Mutations in a nanobody modelled against a DUF2267 domain-containing protein

The target was a DUF2267 domain-containing protein from a Candidatus Dojkabacteria bacterium. Its site was an almost entirely helical surface, with nonpolar side chains lying among charged and polar ones. All structures and outcomes described here came from prediction, and none was measured.

Target sequence: MTDNSLKQQSPQDNRAAQLREDLQQKIVDIITHKLESGEMTEERAKSIAKMTLAKLPEGISYNELMKVVPTIDHEFEELHNAVLPIVVDYQQKIESQIQSKVSELMKQRKYADALILAKQAIEFESKLRPDKSKPSHNE

Starting nanobody (VHH, 117 residues): EVQLVESGGGLVQPGGSLRLSCVGSGRTFRIASMGWYRQAPGQEPEFLARITMFGDIKYADSVKGRFTISRDLAKSTVYLQMDYLKPEDTAVYYCNAEGLFGKGSAWGQGTQVTVSS

Predicted structure:
């Protein structure tokens, strides 16, 4: 990873830290709204809070964060709208970076390298976005 | 946003009891961690008690067994029951709210407790 937009520079400028903070705020907003409306029990809210504390520790790296974020709404569908934009944005950024790297390798006539990268991207995308209408992909 | 107002302080004799109240406002009170601190003149602030949104309670050793924290979510209020008060308990007592995941922090203006004969 050599793109400055994905590189951690300092704790205060850390993209992962900001994303974690934003996600936590969205989760608080969801819990608060649903508790006030009666759509959520206090036991459910406690479960979501405990899961969030366990999965989003302070100082989490960007790579670890992106592994965890897609799993947050698996047991807690209430969080889907907080999770989905992050996953989609991440997928789009990775796809864009790969397309740029493949294009550059093609310009350099490094066709075998470009093909390997494109294949790896397809495999990565499948793992990051399992079919939403089906159970988790079997290993 | 949470705003906090303490009340219930005053003058009490040694061995007496006093109940402090902290009324909170704002939508996040139900998921806030609520705590009590005190500060005597010229001293560092001292943690006393905290109750989390999960209902977990922690006391400082200095007040364990004499102070009891509780809350009434319907009234948006947290209480500190103080029993067997000693002159060394004389201080300004502050209520604190800390939002879930550290999202926001609020302090009351404090209420004076004076334990003197």
């Amino acid at each position: 990873m050599t793109d400055n937009s994905l590189k951690q520079q300092s704790p205060q400028d850390n993209r992962a830290a900001q994303l974690r903070e934003d996600l936590q705020q969205k989760i608080v907003d969801i819990i608060t709204h649903k508790l006030e409306s009666g759509e959520m029990t206090e036991e459910r809210a406690k479960s979501i809070a405990k899961m969030t504390l366990a999965k989003l520790p302070e100082g989490i790296s960007y790579n670890e964060l992106m592994k965890v974020v897609p799993t947050i709404d698996h047991e807690f569908e209430e969080l889907h709208n907080a999770v989905l934009p992050i996953v989609v944005d991440y997928q789009q950024k990775i796809e864009s970076q790969i397309q740029s790297k493949v294009s550059e390798l093609m310009k350099q006539r490094k066709y075998a390298d470009a093909l390997i990268l494109a294949k790896q991207a397809i495999e990565f995308e499948s793992k990051l976005r399992p079919d939403k209408s089906k159970p988790s992909h079997n290993e | 946003e949470v705003q906090l107002v303490e009340s219930g302080g005053g003058l009490v004799q040694p061995g007496g009891s006093l109940r402090l109240s902290c009324v909170g406002s704002g939508r996040t009170f139900r998921i806030a961690s609520m705590g009590w601190y005190r500060q005597a003149p010229g001293q560092e602030p001292e943690f006393l008690a905290r109750i989390t949104m999960f209902g977990d309670i922690k006391y400082a050793d200095s007040v364990k067994g004499r102070f009891t924290i509780s809350r009434d979510l319907a009234k948006s209020t947290v209480y500190l029951q103080m029993d067997y008060l000693k002159p060394e308990d004389t201080a300004v007592y502050y209520c604190n709210a800390e939002g879930l995941f550290g999202k926001g922090s609020a302090w009351g203006q404090g209420t004076q407790v004076t334990v003197s004969s």

Residues are numbered sequentially along each chain, not by an antibody scheme. Each step mutated the working design, meaning the best one up to that point, and was compared with it.

Step 1 combined R30K in CDR1 with F101M in CDR3. The binder's Arg30 had formed a salt bridge with target Glu42, while its Phe101 lay against target Gln24, Ile27, Val28, Ala49, Thr52 and Leu53. The variant ranked worse and was dropped. Lys30 still touched Glu42 but without the bridge, and Met101 missed Ile27, although binder Ile31 gained contact with target Leu35. Either loss could have been responsible.

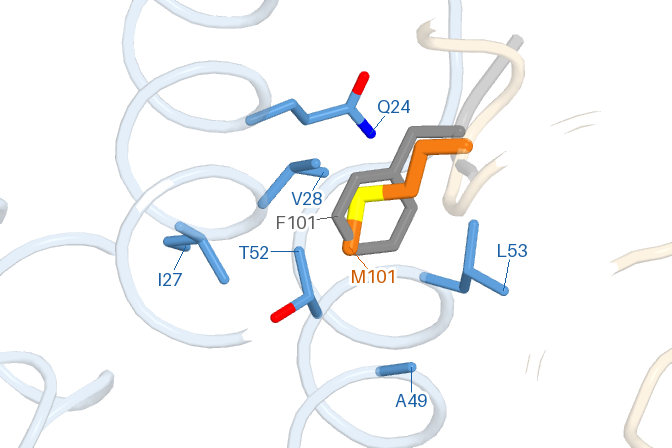
F101M beside target Gln24, Ile27, Val28, Ala49, Thr52 and Leu53, with the old side chain in gray, the new one in orange and the target's residues in blue. Each close-up shows one of several predicted models, with close polar atoms joined by dashes; the text goes by what most predictions agree on, which may be fewer bonds.

Step 2 tested L100K in CDR3, where the binder's leucine rested against target Val28 and Ala49. It ranked far worse, and the complex could not be modelled with confidence. Putting a charge against these nonpolar side chains probably cost hydration without supplying a partner in return.

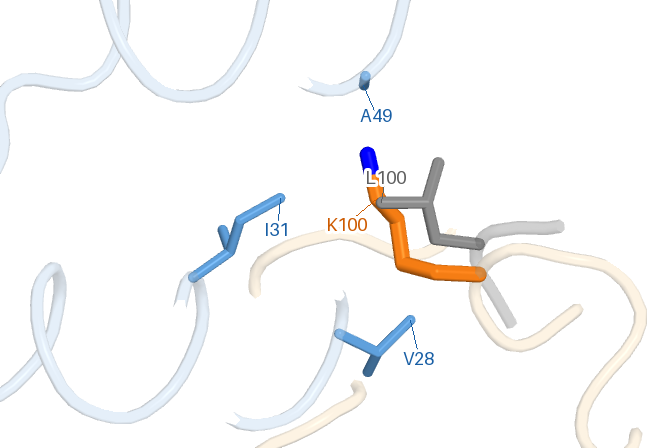
L100K laid onto the working design's pose, near target Val28, Ile31 and Ala49.

In step 3, F101I replaced the binder ring that spanned the target surface from Gln24 to Leu53. This design ranked far worse, with no dependable placement on the target. Isoleucine is hydrophobic too, so the likely shortfall was shape: a shorter, beta-branched side chain cannot cover the same area as a flat ring.

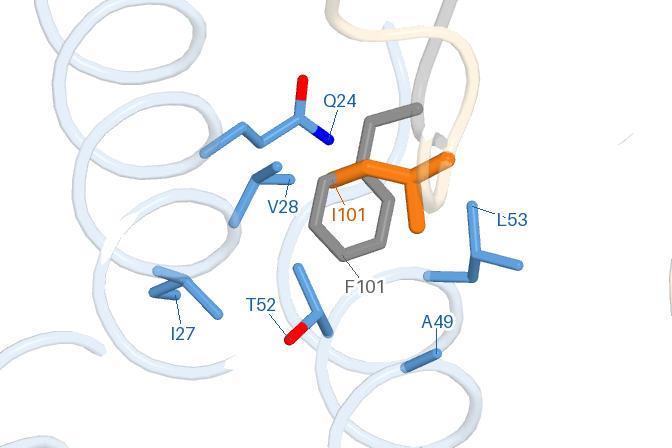
F101I with target Gln24, Ile27, Val28, Ala49, Thr52 and Leu53.

Step 4 made F101P, removing the same ring from its contacts with target Ile27, Val28, Leu53 and their neighbours. The result ranked far worse and gave no reliable binding mode. Proline has little reach and restricts the backbone, so it may have both vacated the patch and distorted CDR3.

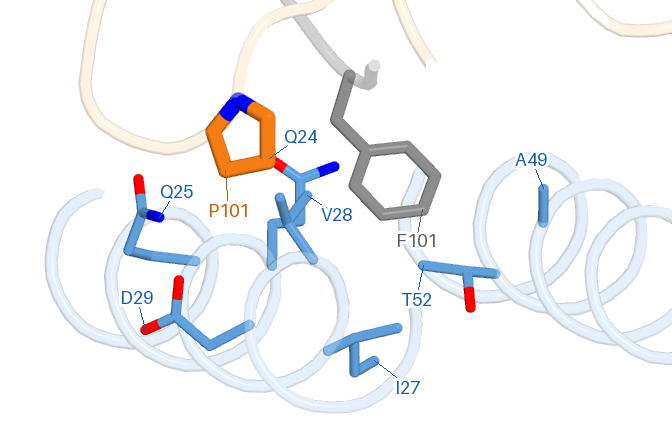
F101P laid onto the working design's pose, with target residues including Ile27, Val28, Ala49 and Thr52.

Step 5, R30E, reversed the charge of the binder arginine paired with target Glu42. The mutant ranked far worse, and its position on the target was uncertain. An attraction between opposite charges had presumably become a repulsion between carboxylates.

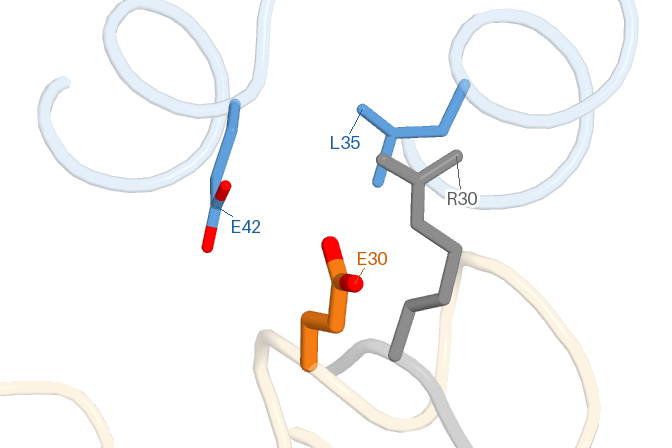
R30E near target Leu35 and Glu42.

Step 6 introduced L100N at the binder leucine touching target Val28 and Ala49. It ranked far worse, again without a trustworthy model of the complex. Asparagine is neutral and close to leucine in size, which suggested that polarity, even without charge, was poorly tolerated here. The starting sequence remained the working design.

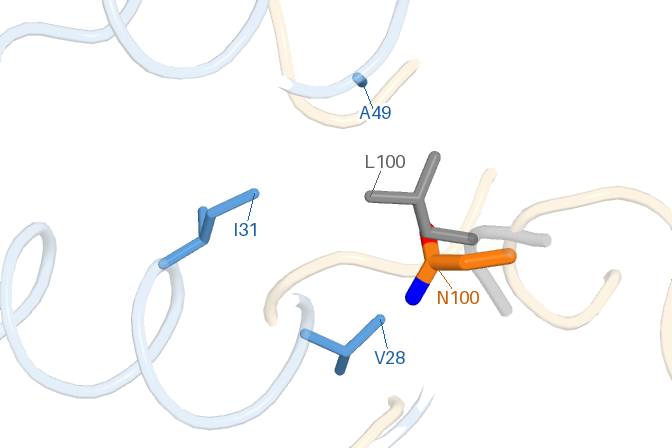
L100N with target Val28, Ile31 and Ala49.

Step 7 paired G26R in CDR1 with M53V in CDR2. The binder's Gly26 had made no consistent contact, and its Met53 had touched target Ala49. The pair ranked better and became the working design. Arg26 reached target Glu36, Val53 lay against target Lys46, and binder Ile31 picked up target Leu35. A positive side chain beside a glutamate was a plausible benefit, but this step could not divide the credit between the mutations.

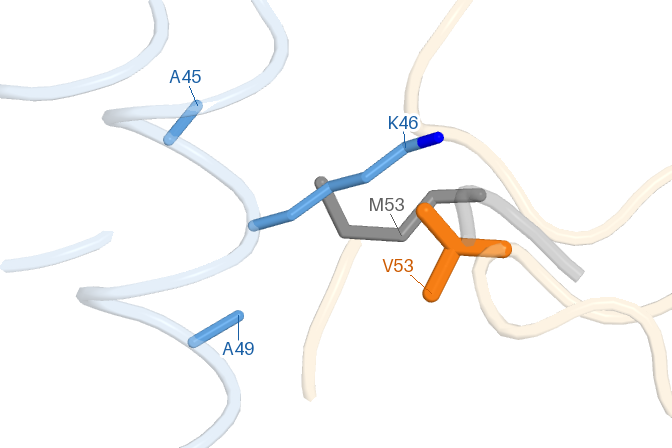
M53V beside target Ala45, Lys46 and Ala49.

In step 8, R26N exchanged the binder's new arginine, which touched target Glu36. The variant ranked worse and was set aside. Asn26 made no lasting contact, and binder Ile31 lost touch with target Ala45. This supported a role for the arginine, probably through its reach and charge, while leaving the contribution of Val53 unknown.

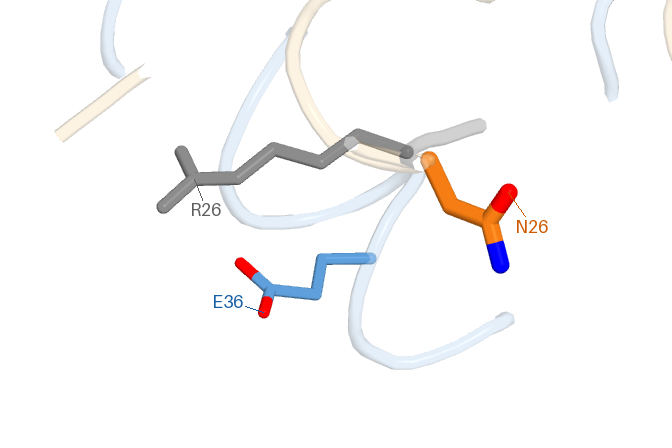
R26N and target Glu36.

Step 9 made M34V in CDR1, at a binder methionine with no regular target contact. It ranked better and was carried forward. Val34 also stayed out of the interface, but a salt bridge appeared between binder Arg27 and target Glu42. Position 34 usually faces a nanobody's core, so the valine may have altered how the loop was supported, though the contacts did not establish this.

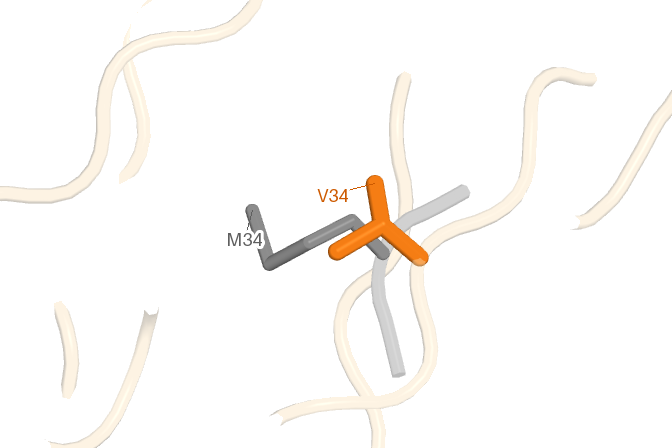
M34V, with no target residue close enough to be drawn.

Step 10 tested F54Q in CDR2, where the binder's ring lay across target Lys46, Ala49, Lys50 and Leu53. The design ranked far worse. Gln54 kept none of these contacts consistently. Lysines have long hydrocarbon stems beneath their charged tips, and together with the alanine and leucine these probably formed a surface better suited to a ring than to a polar amide.

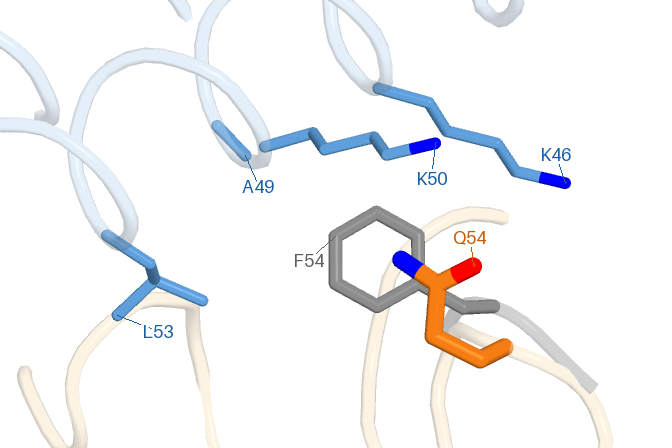
F54Q with target Lys46, Ala49, Lys50 and Leu53.

Step 11 was K103Y in CDR3. In the working design, the binder's Lys103 formed a salt bridge with target Glu21, hydrogen-bonded to that residue's backbone and ran alongside target Gln24, Gln25 and Val28. The substitution ranked far worse. Tyr103 retained the backbone hydrogen bond and the glutamine contacts but lost the salt bridge and Val28. The hydrogen bond was apparently insufficient without lysine's charge and flexible stem.

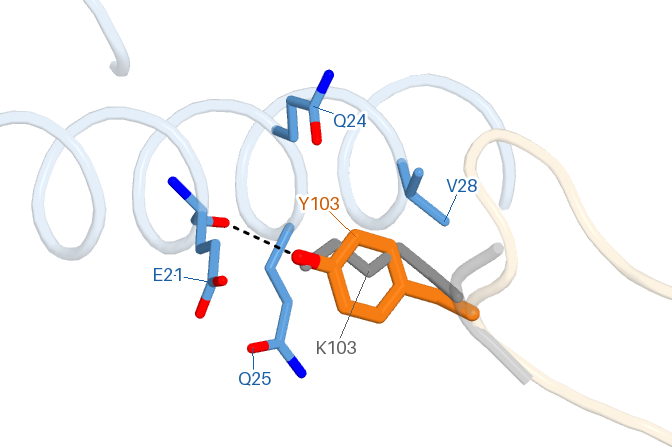
K103Y among target Glu21, Gln24, Gln25 and Val28.

Step 12 brought R26W and T28Y together in CDR1. The binder's Arg26 had a salt bridge with target Glu36, while its Thr28 touched target Thr32 and hydrogen-bonded to Glu36 through its own backbone. The combination ranked far worse. Trp26 did not settle against the target, and Tyr28 met target Val28 and Thr32 and hydrogen-bonded to Asp29. Binder Arg27 lost its bonds to Glu36 and Glu42, and Arg30 left Glu42. New contacts elsewhere, including binder Leu73 with Glu42, suggested a shifted pose that sacrificed the charge pairing, though neither mutation could be singled out.

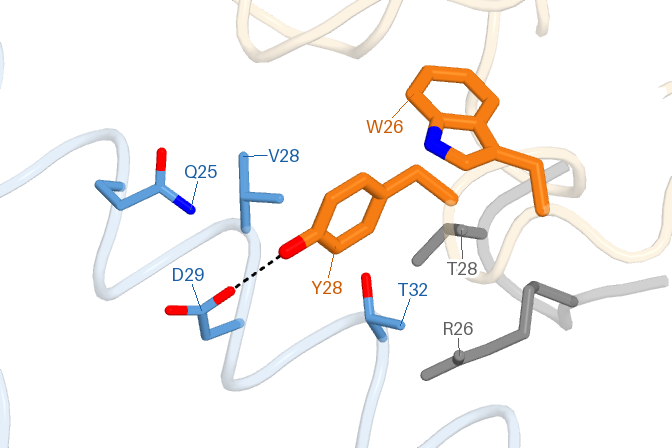
T28Y and R26W, with the old binder laid onto the new pose and target Gln25, Val28, Asp29 and Thr32 drawn.

In step 13, L100I altered the binder leucine that by then sat against target Ile31 and Ala49. It ranked worse. Ile100 kept both contacts and added target Val28, while the binder's own Ile31 gained target Lys46. The added contacts did not explain the decline; branching nearer the backbone may have fitted less comfortably.

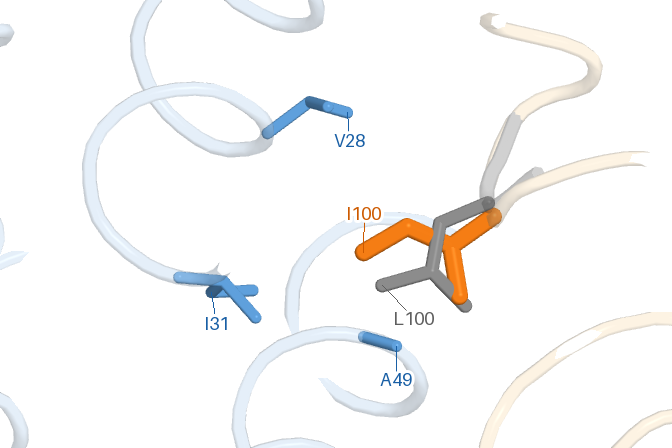
L100I beside target Val28, Ile31 and Ala49.

Step 14 combined R26G and K103I, replacing the binder residues that formed salt bridges with target Glu36 and Glu21, respectively. This variant ranked far worse. Gly26 only grazed Glu36, and Ile103 stayed against target Gln24, Gln25 and Val28 but lost both polar bonds to Glu21. The bridge from binder Arg27 to target Glu42 also disappeared. Lost charge pairing was the likely cause, in line with steps 8 and 11, but each mutation's share was unresolved.

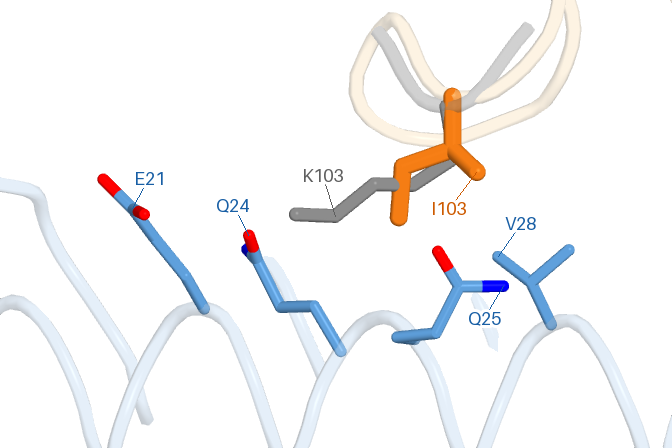
K103I with target Glu21, Gln24, Gln25 and Val28.

Step 15 joined I31M in CDR1 with F101Y in CDR3. The binder's Ile31 had touched target Leu35, Glu42 and Ala45, and its Phe101 still covered the patch around target Ile27, Val28 and Leu53. The pair ranked far worse, and no convincing complex emerged. Tyrosine's hydroxyl may have been hard to accommodate in a largely nonpolar spot, or methionine may have disturbed the CDR1 packing; neither was tested alone.

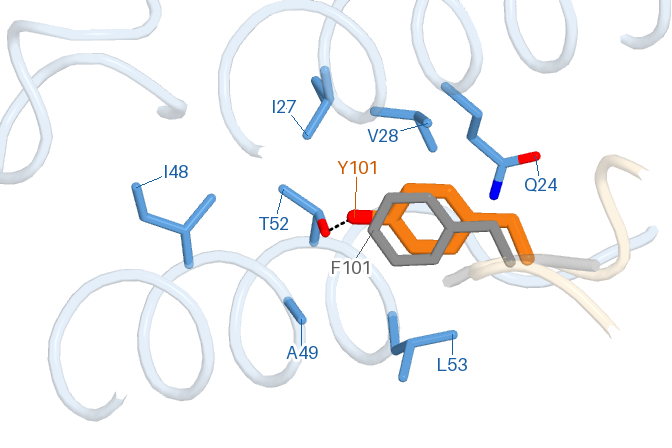
F101Y with target residues including Ile27, Val28, Ile48, Ala49 and Leu53.

Step 16 made A32M in CDR1, where the binder's alanine had no sustained contact with the target. The mutant ranked better and became the working design. Met32 did not engage the target either, but binder Thr28 gained a further hydrogen bond to target Glu36. The larger side chain may have adjusted the loop from within, an indirect effect that the contacts could not confirm.

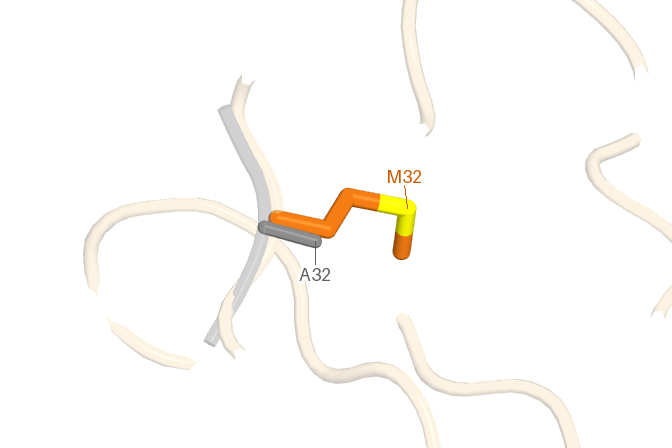
A32M, with no target residue near enough to appear.

Step 17 tested L100M at the binder leucine lying against target Ile31 and Ala49. It ranked worse and was not kept. Met100 preserved those contacts and also reached target Ala45, so the contacts again offered no explanation. Across this position, nonpolar replacements cost less than polar ones, but leucine's particular shape seemed to fit best.

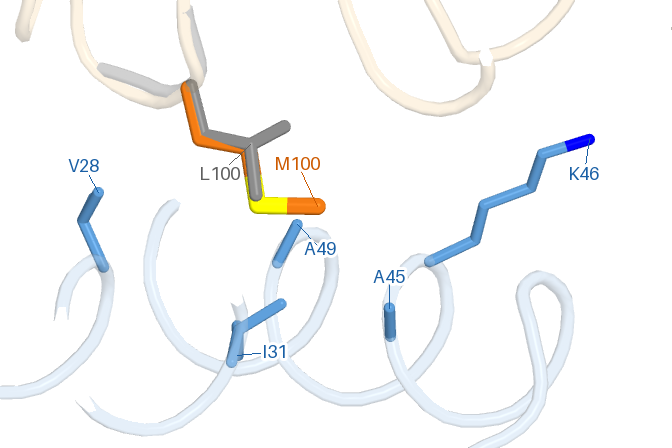
L100M among target Val28, Ile31, Ala45, Lys46 and Ala49.

The best design overall was the one from step 16, carrying G26R, A32M, M34V and M53V. It ranked far better than the starting nanobody, and its interface was predicted with confidence.

Final sequence: EVQLVESGGGLVQPGGSLRLSCVGSRRTFRIMSVGWYRQAPGQEPEFLARITVFGDIKYADSVKGRFTISRDLAKSTVYLQMDYLKPEDTAVYYCNAEGLFGKGSAWGQGTQVTVSS

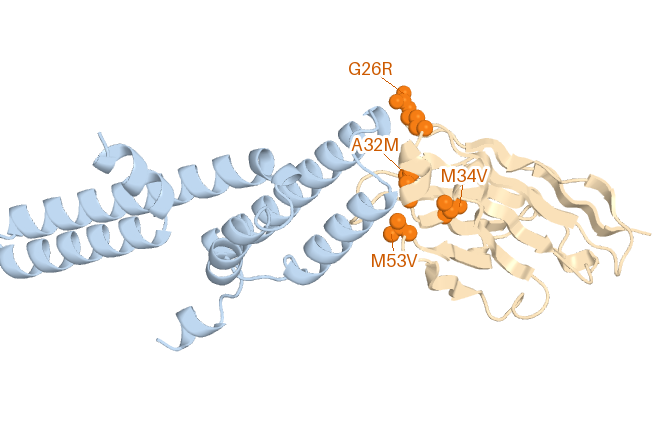
The whole final complex, with the target in pale blue, the binder in pale orange and the side chains that differ from the start as orange spheres.

The predictions favored a binder with closely fitted nonpolar side chains flanked by positive charges. The nonpolar part was carried by binder Phe101 over target Ile27, Val28, Ala49, Thr52 and Leu53, Leu100 against target Ile31 and Ala49, and Phe54 across target Lys46, Ala49, Lys50 and Leu53. Phenylalanine at 54 and 101 and leucine at 100 outranked every alternative tried. Binder Ile31 and Val53 added packing, although their separate value was not established.

Around these, the models favored long, basic side chains facing the target's glutamates: Lys103 at Glu21, Arg26 at Glu36, and Arg30 at Glu42, joined there by Arg27, with Thr28 hydrogen-bonding to Glu36. Met32 and Val34 helped without directly engaging the target, possibly by shaping CDR1. The changes to avoid, by these predictions, were polar side chains at 54 or 100, smaller ones at 101, an acid at 30, and loss of the positive charge at 26 or 103. Extra contacts alone did not guarantee a better rank.